# Substitutions in a minibinder for a mycobacterial protein

The target is a carboxymuconolactone decarboxylase-like domain-containing protein from Mycobacteriaceae: MSRLVGVSDHDAGIAAKIAFFFTKRKLARMAGLATADMLEPLRMYAHIPRLLNAYGRLEQAESKLDVLTARHRALAELKAATTVGCQYCIDLGSQIARELGISDQELLALANYRDASCFSEVDRLILDYAAAISRTPVAVSDELFAALRAHFDAAALVGLTHIITLGNLRARFNIALGIGSSGFSSDRVCALPEGAGPP

The starting design is a 79-residue minibinder: MTDKEKLAAFVEEVKAAPLSDQGDKDELDDILEEYPDADEALKKILEFFEKHADKFDVESDAYFKMIDAAEDYDRRLAQ

Predicted starting complex, target first:
């Protein structure tokens, strides 16, 4: 249960009503995801409409990045979410990743990716990078960064870094406000928090 | 500006959010004329968004200009 009551559709101003409407429409297209809990981060931001709008523009700019494949973006975002431990981010991110072709086996393997055979060398570098950024204190070794430079140019590395750090922002905001912390469950396969192993 | 004048300014930005059909633009003008109360007119404008959702490019600069105008309308009580 969240620590604050988010702005309802009824109480929202026009800007927030429009943002809620288009977000609900997008979620409805992902079959089985449209719940009140899935809109809650936007309802929290709607207490400060200027922040809601600015955040929406930042998300739009990220969505238009073409410097990474959809797979690499999904892996980075999911690893950031599972490393910080944001249940909301894990649940939504797993469904988005599935829509992009990430298999259930890959989702389950993410928590122990170094032992999994389903991830390429480049996939593992991205997962290493996302984990290194998402842990506190942040510690990206020179060796890891050099390995990433062998596969990605500057624009791709800035984009990858942004995707991971925006993922950390989402996760920390949601956790601090208690969004998705109440034992939210799904009948679909989701990624597991860092350190979780197969049963 | 009055609440109705601010709502009319927002409607001009909605029309610019690449609505190309004059009938759709006319529908918005008809809403403003038929509903002199700004809150009732706004309710009908939000129904217009539901009816015509596929016509809006939410990743366009025009969309975000529309949202800025909506935010300006939302601030009407500050004046």

The site is largely helical. Target Ile14, Ile18, Phe21 and Phe22 offer a hydrophobic surface, accompanied by polar Asn53 and Gln60 and basic side chains such as Arg25, Lys26, Arg50 and Arg57. The binder meets it mainly with helices 3 and 4 and the loop between them.

All structures here are computer models, and every effect on binding is a prediction drawn from them, not a measurement. Each variant is built on the incumbent, the best design so far, and is discarded unless it does better. Residues belong to the binder unless marked as the target's.

## Leu42Phe + Glu71Arg

Problem: What happens when helix 3 gains a ring and helix 4 reverses a charge?

Solution: The pair is predicted to be harmful. Phe42 rests on target Ile14, as leucine did. Glu71 hydrogen-bonded to the backbone of target Arg50, whereas Arg71 lies against target Ala15 and Asn53 with its positive charge near that arginine. Repulsion is a plausible cost, though the substitutions cannot be separated.

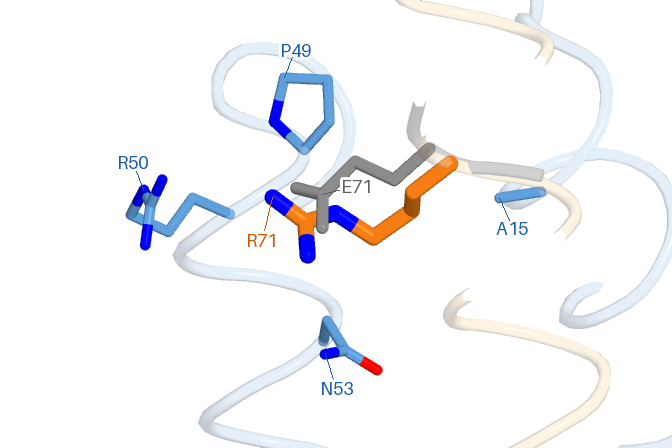
Glu71Arg near target Ala15, Arg50 and Asn53, with the old side chain gray, the new one orange and target residues blue. Here and below, any dashes link polar atoms that lie close in one sampled model; the text goes by what most predictions agree on, which may be fewer bonds.

## Phe10Tyr + Ile67Tyr

Problem: How do tyrosines fare in helices 1 and 4?

Solution: They are predicted to be harmful together. Phe10 covered target Ile14 and Ile18, but Tyr10 only grazes Ile18. Tyr67 leaves target Ile18 for Ala15, Ala19 and Leu52, while keeping Asn53. Those new neighbours may not repay the thinner cover over the target's isoleucines.

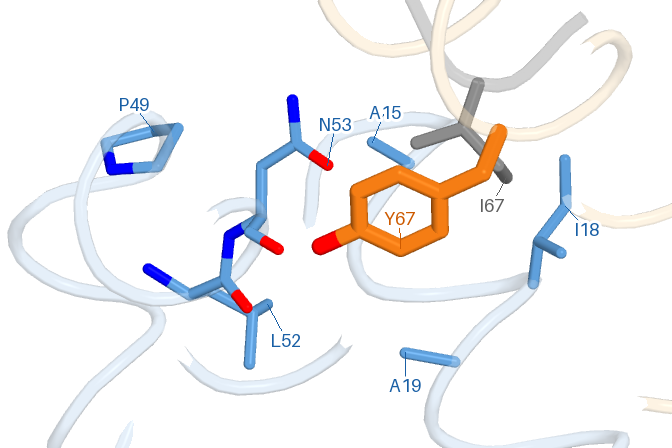
Ile67Tyr among target Ala15, Ile18, Ala19, Leu52 and Asn53.

## Leu7Val + Val58Ile

Problem: What follows from trimming a side chain in helix 1 and lengthening one in the loop?

Solution: A harmful effect is predicted. Position 7 has no lasting target contact either way. Ile58 keeps target Phe22 and adds Lys26, but elsewhere Asp54 loses its salt bridge to target Arg25 and Ala53 leaves target Phe21. Helix 3 may have shifted slightly.

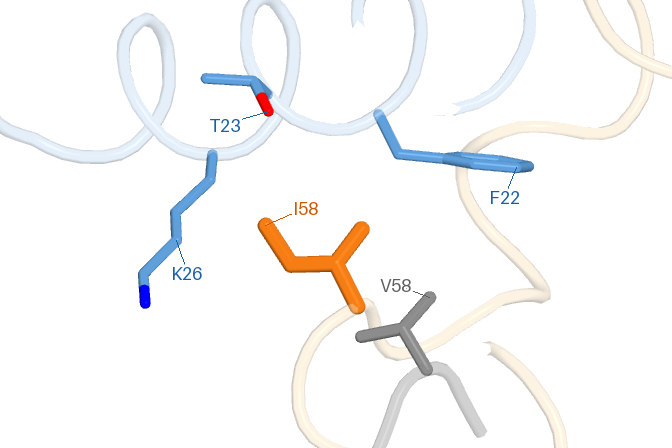
Val58Ile beside target Phe22 and Lys26.

## Ala53Leu + Asp74Lys

Problem: Consider more bulk in helix 3 and a base replacing an acid in helix 4. What results?

Solution: This variant is predicted to be very harmful, and no reliable bound arrangement emerges. Ala53 fitted against target Phe21 and Arg25, where leucine may lack room. Asp74 hydrogen-bonded to the backbone of target Ile14 and Ala15, and lysine cannot accept such bonds with its side chain. Either could be responsible.

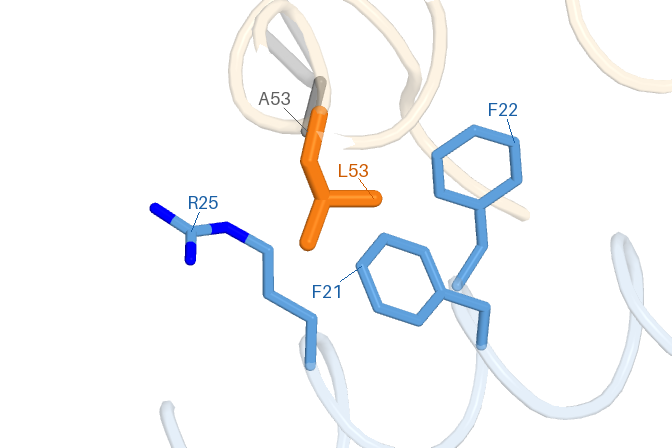
Ala53Leu with target Phe21, Phe22 and Arg25.

## Tyr63Ala + Met66Phe

Problem: What if an aromatic ring moves one turn along helix 4?

Solution: The move is predicted to be harmful. Tyr63 touched target Ile18 and Phe22, while alanine keeps only Phe22. Phe66 engages target Ile14, Ala15 and Ile18, where methionine just brushed Ile18. However, Phe49 leaves target Ile18 and Asp54 loses target Arg25, so the new packing seems to come at the expense of existing contacts.

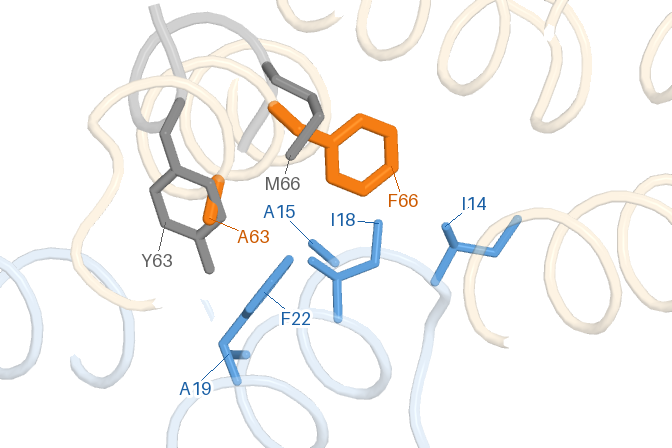
Tyr63Ala + Met66Phe facing target Ile14, Ala15, Ile18 and Phe22.

## Ile67Leu + Arg76Lys

Problem: What do two conservative substitutions in helix 4 do?

Solution: They are predicted to be helpful, and this variant becomes the incumbent. Leu67 keeps isoleucine's contact with target Ile18 and adds a hydrogen bond, involving backbone, to target Asn53, although Tyr63 slips off target Ile18. Leucine branches farther from the main chain and may seat the helix better. Position 76 stays clear of the target, which makes leucine the likelier contributor without proving it.

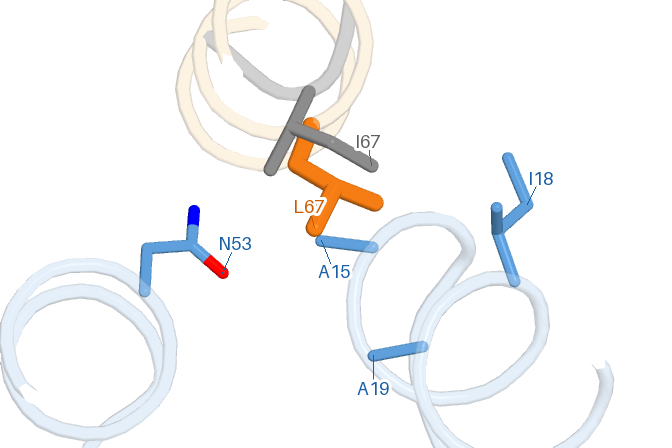
Ile67Leu beside target Ile18 and Asn53.

## Tyr63Lys + Glu71Arg

Problem: How does helix 4 respond to two new basic residues?

Solution: The prediction is strongly harmful, with no trustworthy model of the complex. In the incumbent, Tyr63 lies on target Phe22 and Glu71 against target Pro49 and Arg50. Losing the ring while adding positive charge near an already basic surface could explain the result.

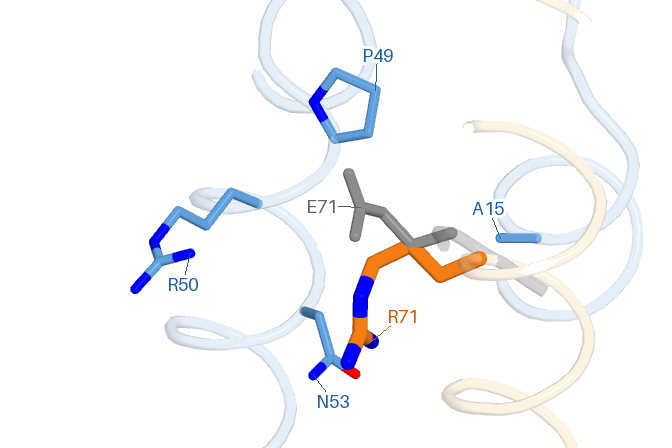
Glu71Arg with target Pro49, Arg50 and Asn53.

## Glu59Lys + Met66Gly

Problem: What comes of reversing a loop charge and removing a side chain from helix 4?

Solution: The combination is predicted to be harmful. Lys59 retains backbone hydrogen bonds to target Gln60 and Lys64 but forfeits glutamate's salt bridge to target Lys26. Gly66 gives up a faint contact with target Ile18, and glycine generally destabilizes helices. Phe10 and Leu42 also yield target Ile14 to other helix 1 residues.

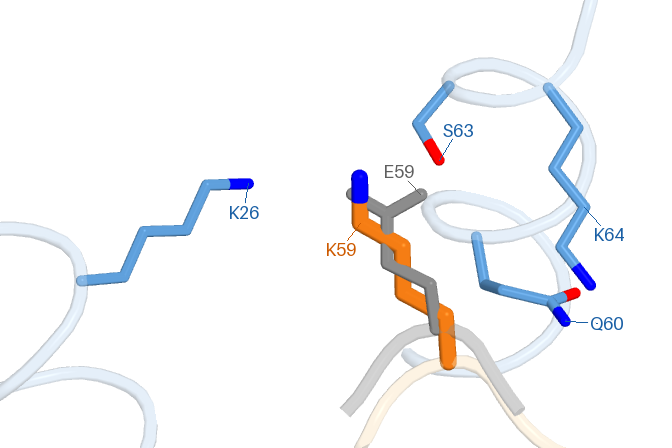
Glu59Lys near target Lys26, Gln60 and Lys64.

## Tyr63Leu + Leu67Ile

Problem: What if helix 4 takes leucine at 63 and returns to isoleucine at 67?

Solution: These substitutions are predicted to be severely harmful. Leu63 still meets target Phe22, and Ile67 touches target Ile18 and Ala19, but the hydrogen bond from position 67 to target Asn53 disappears. Such modest changes hardly explain so large a drop; exact shape may matter more than hydrophobicity alone.

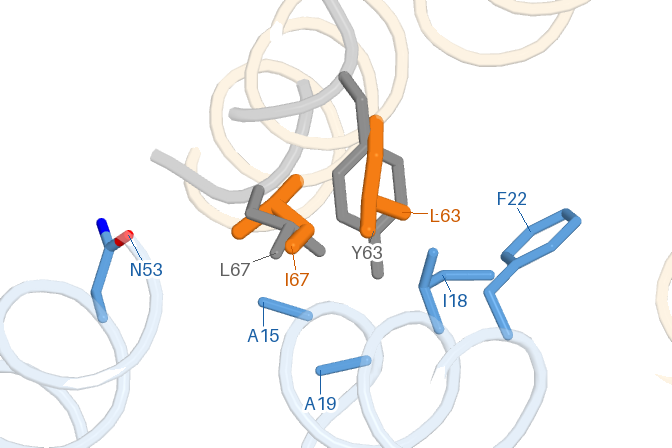
Tyr63Leu + Leu67Ile facing target Ile18, Ala19, Phe22 and Asn53.

## Tyr63Ala + Phe64Tyr

Problem: In helix 4, one ring goes and its neighbour gains a hydroxyl. What is the effect?

Solution: It is predicted to be very harmful, and the binder's placement becomes uncertain. Phe64 lay across target Gly56, Arg57 and Gln60, where an extra hydroxyl may fit poorly. Ala63 also removes the ring that met target Phe22, so the blame cannot be assigned.

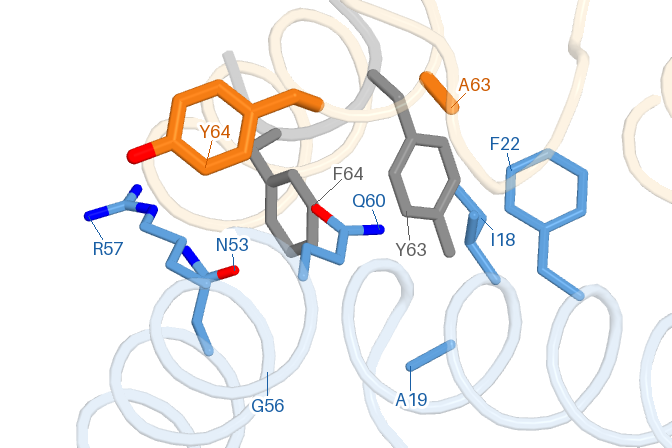
Tyr63Ala + Phe64Tyr with target Phe22, Gly56, Arg57 and Gln60.

## Glu59Asp + Leu67Asn

Problem: How does a shorter loop acid fare alongside an amide in helix 4?

Solution: A strongly harmful effect is predicted. Asp59 preserves the salt bridge to target Lys26 and adds a hydrogen bond to target Ser63. Asn67, however, only skims target Ala15, Ile18 and Asn53. A polar group probably substitutes poorly for leucine against the target's isoleucine.

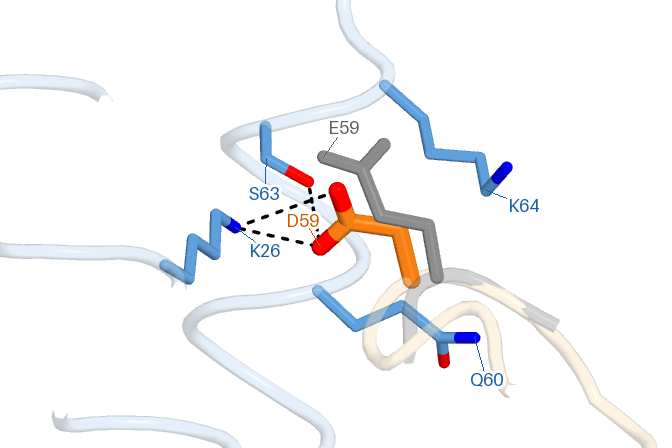
Glu59Asp near target Lys26, Gln60, Ser63 and Lys64.

## Tyr63Ala + Phe64Asp

Problem: What happens when adjacent rings in helix 4 give way to alanine and an acid?

Solution: This too is predicted to be very harmful, leaving no dependable binding geometry. Aspartate might in principle pair with target Arg57, but it cannot reproduce phenylalanine's broad contact with target Gly56, Arg57 and Gln60. With Tyr63's ring also gone from target Phe22, too little packing may remain.

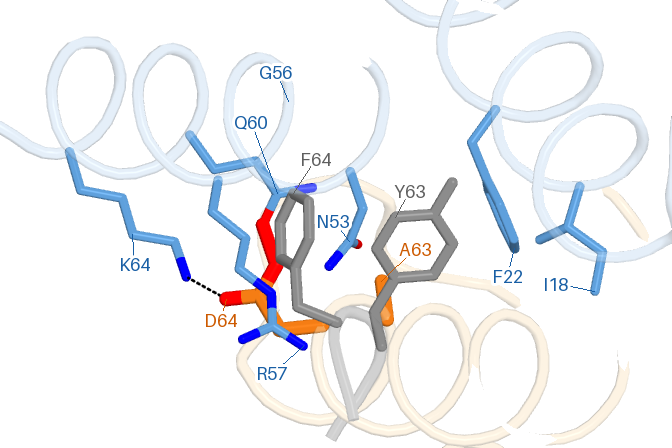
Tyr63Ala + Phe64Asp with target Phe22, Gly56, Arg57 and Gln60.

## Leu67Val + Glu71Gln

Problem: What do a smaller hydrophobe and a neutralized acid do in helix 4?

Solution: Together they are predicted to be severely harmful. Val67 scarcely reaches target Ile18 and loses the hydrogen bond to target Asn53. Gln71 only brushes target Pro49 and Arg50, where glutamate sat snugly. Valine is probably too short, and losing a negative charge near the target's arginine may add to the cost.

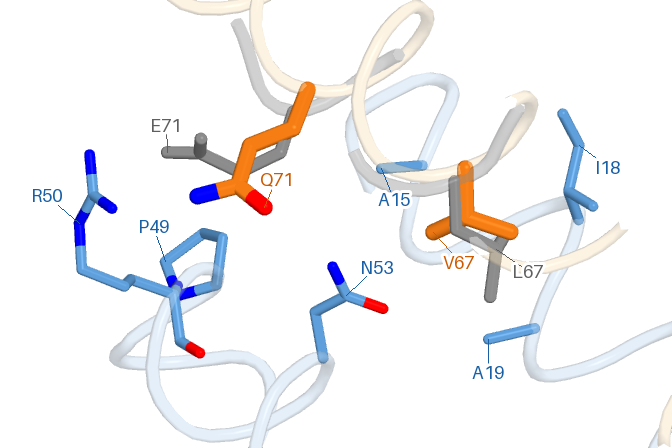
Leu67Val + Glu71Gln near target Ile18, Pro49, Arg50 and Asn53.

## Glu59Asp + Glu71Asp

Problem: What if acids in the loop and helix 4 each become one carbon shorter?

Solution: The pair is predicted to be helpful and is carried forward as the incumbent. Asp59 keeps the salt bridge to target Lys26 and the backbone hydrogen bond to target Gln60, though not that to Lys64. Asp71 touches target Pro49 and Arg50 only lightly, while Asp68 gains a hydrogen bond to target Asn53. The contacts explain the gain only partly. Since Glu59Asp is compatible with an improvement, its earlier partner Leu67Asn looks the likelier culprit there.

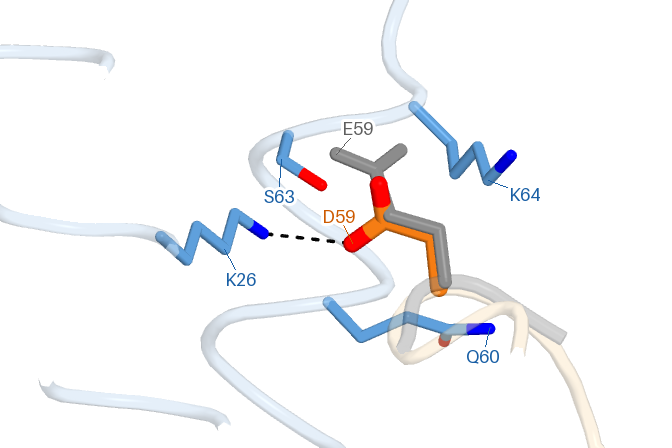
Glu59Asp beside target Lys26 and Gln60.

## Phe64Gln + Asp74Glu

Problem: How does helix 4 take an amide for a ring, together with a longer acid?

Solution: The outcome is predicted to be harmful. Gln64 retains target Arg57 and Gln60 but loses Gly56 and the backbone hydrogen bond to Arg57. Glu74 bonds to the backbone of target Ile14 but no longer to that of Ala15. Leu67 also loses its hydrogen bond to target Asn53, suggesting a less well seated helix.

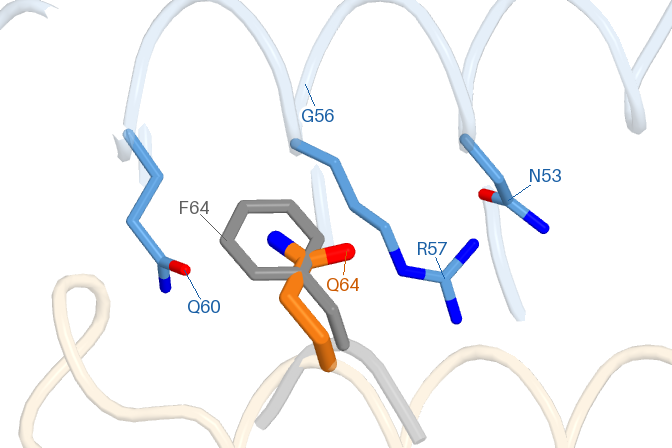
Phe64Gln with target Gly56, Arg57 and Gln60.

## Val11Leu + Asp74Glu

Problem: What results when the longer acid at 74 accompanies a larger hydrophobe in helix 1?

Solution: This variant is predicted to be harmful. Position 11 forms no stable target contact before or after. Glu74 again misses the backbone of target Ala15, and Leu67 again loses its bond to target Asn53. The repetition suggests that aspartate has the better length, although Leu11 could act through the binder's fold.

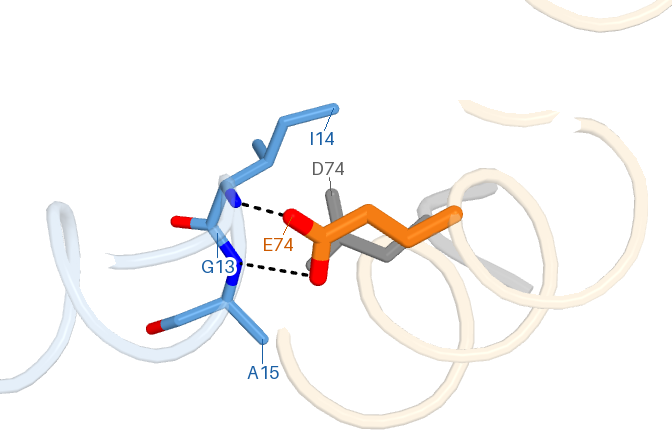
Asp74Glu beside target Gly13, Ile14 and Ala15.

## What this target wants

The best design carries Glu59Asp + Ile67Leu + Glu71Asp + Arg76Lys. It is predicted to be far better than the start, with a confidently modelled interface: MTDKEKLAAFVEEVKAAPLSDQGDKDELDDILEEYPDADEALKKILEFFEKHADKFDVDSDAYFKMLDAADDYDRKLAQ

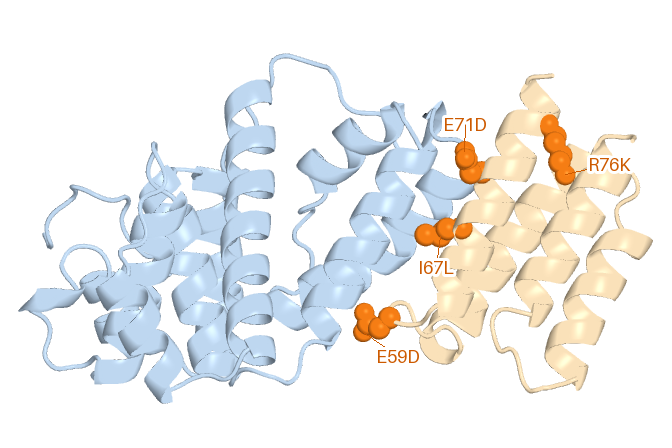
The final complex, with the target pale blue, the binder pale orange and side chains that differ from the start as orange spheres.

The predictions favor a closely fitted hydrophobic centre: Leu67 against target Ile18 and Asn53, Tyr63 on target Phe22, and Phe64 across target Gly56, Arg57 and Gln60. Phe10, Leu42, Phe49, Phe56 and Val58 extend the cover over target Ile14, Ile18 and Phe22, and small Ala53 sits by target Phe21.

Around that centre, they favor acids. Asp54, Asp59 and Asp68 pair with target Arg25, Lys26 and Arg57, respectively, Asp71 lies near target Arg50, and short Asp74 holds the backbone of target Ile14 and Ala15.

Because substitutions come in pairs, the warnings are inferences. The predictions argue against positive charge at 59, 71 or 74, a longer acid at 74, replacing the rings at 63 and 64, and smaller, polar or aromatic residues in place of Leu67.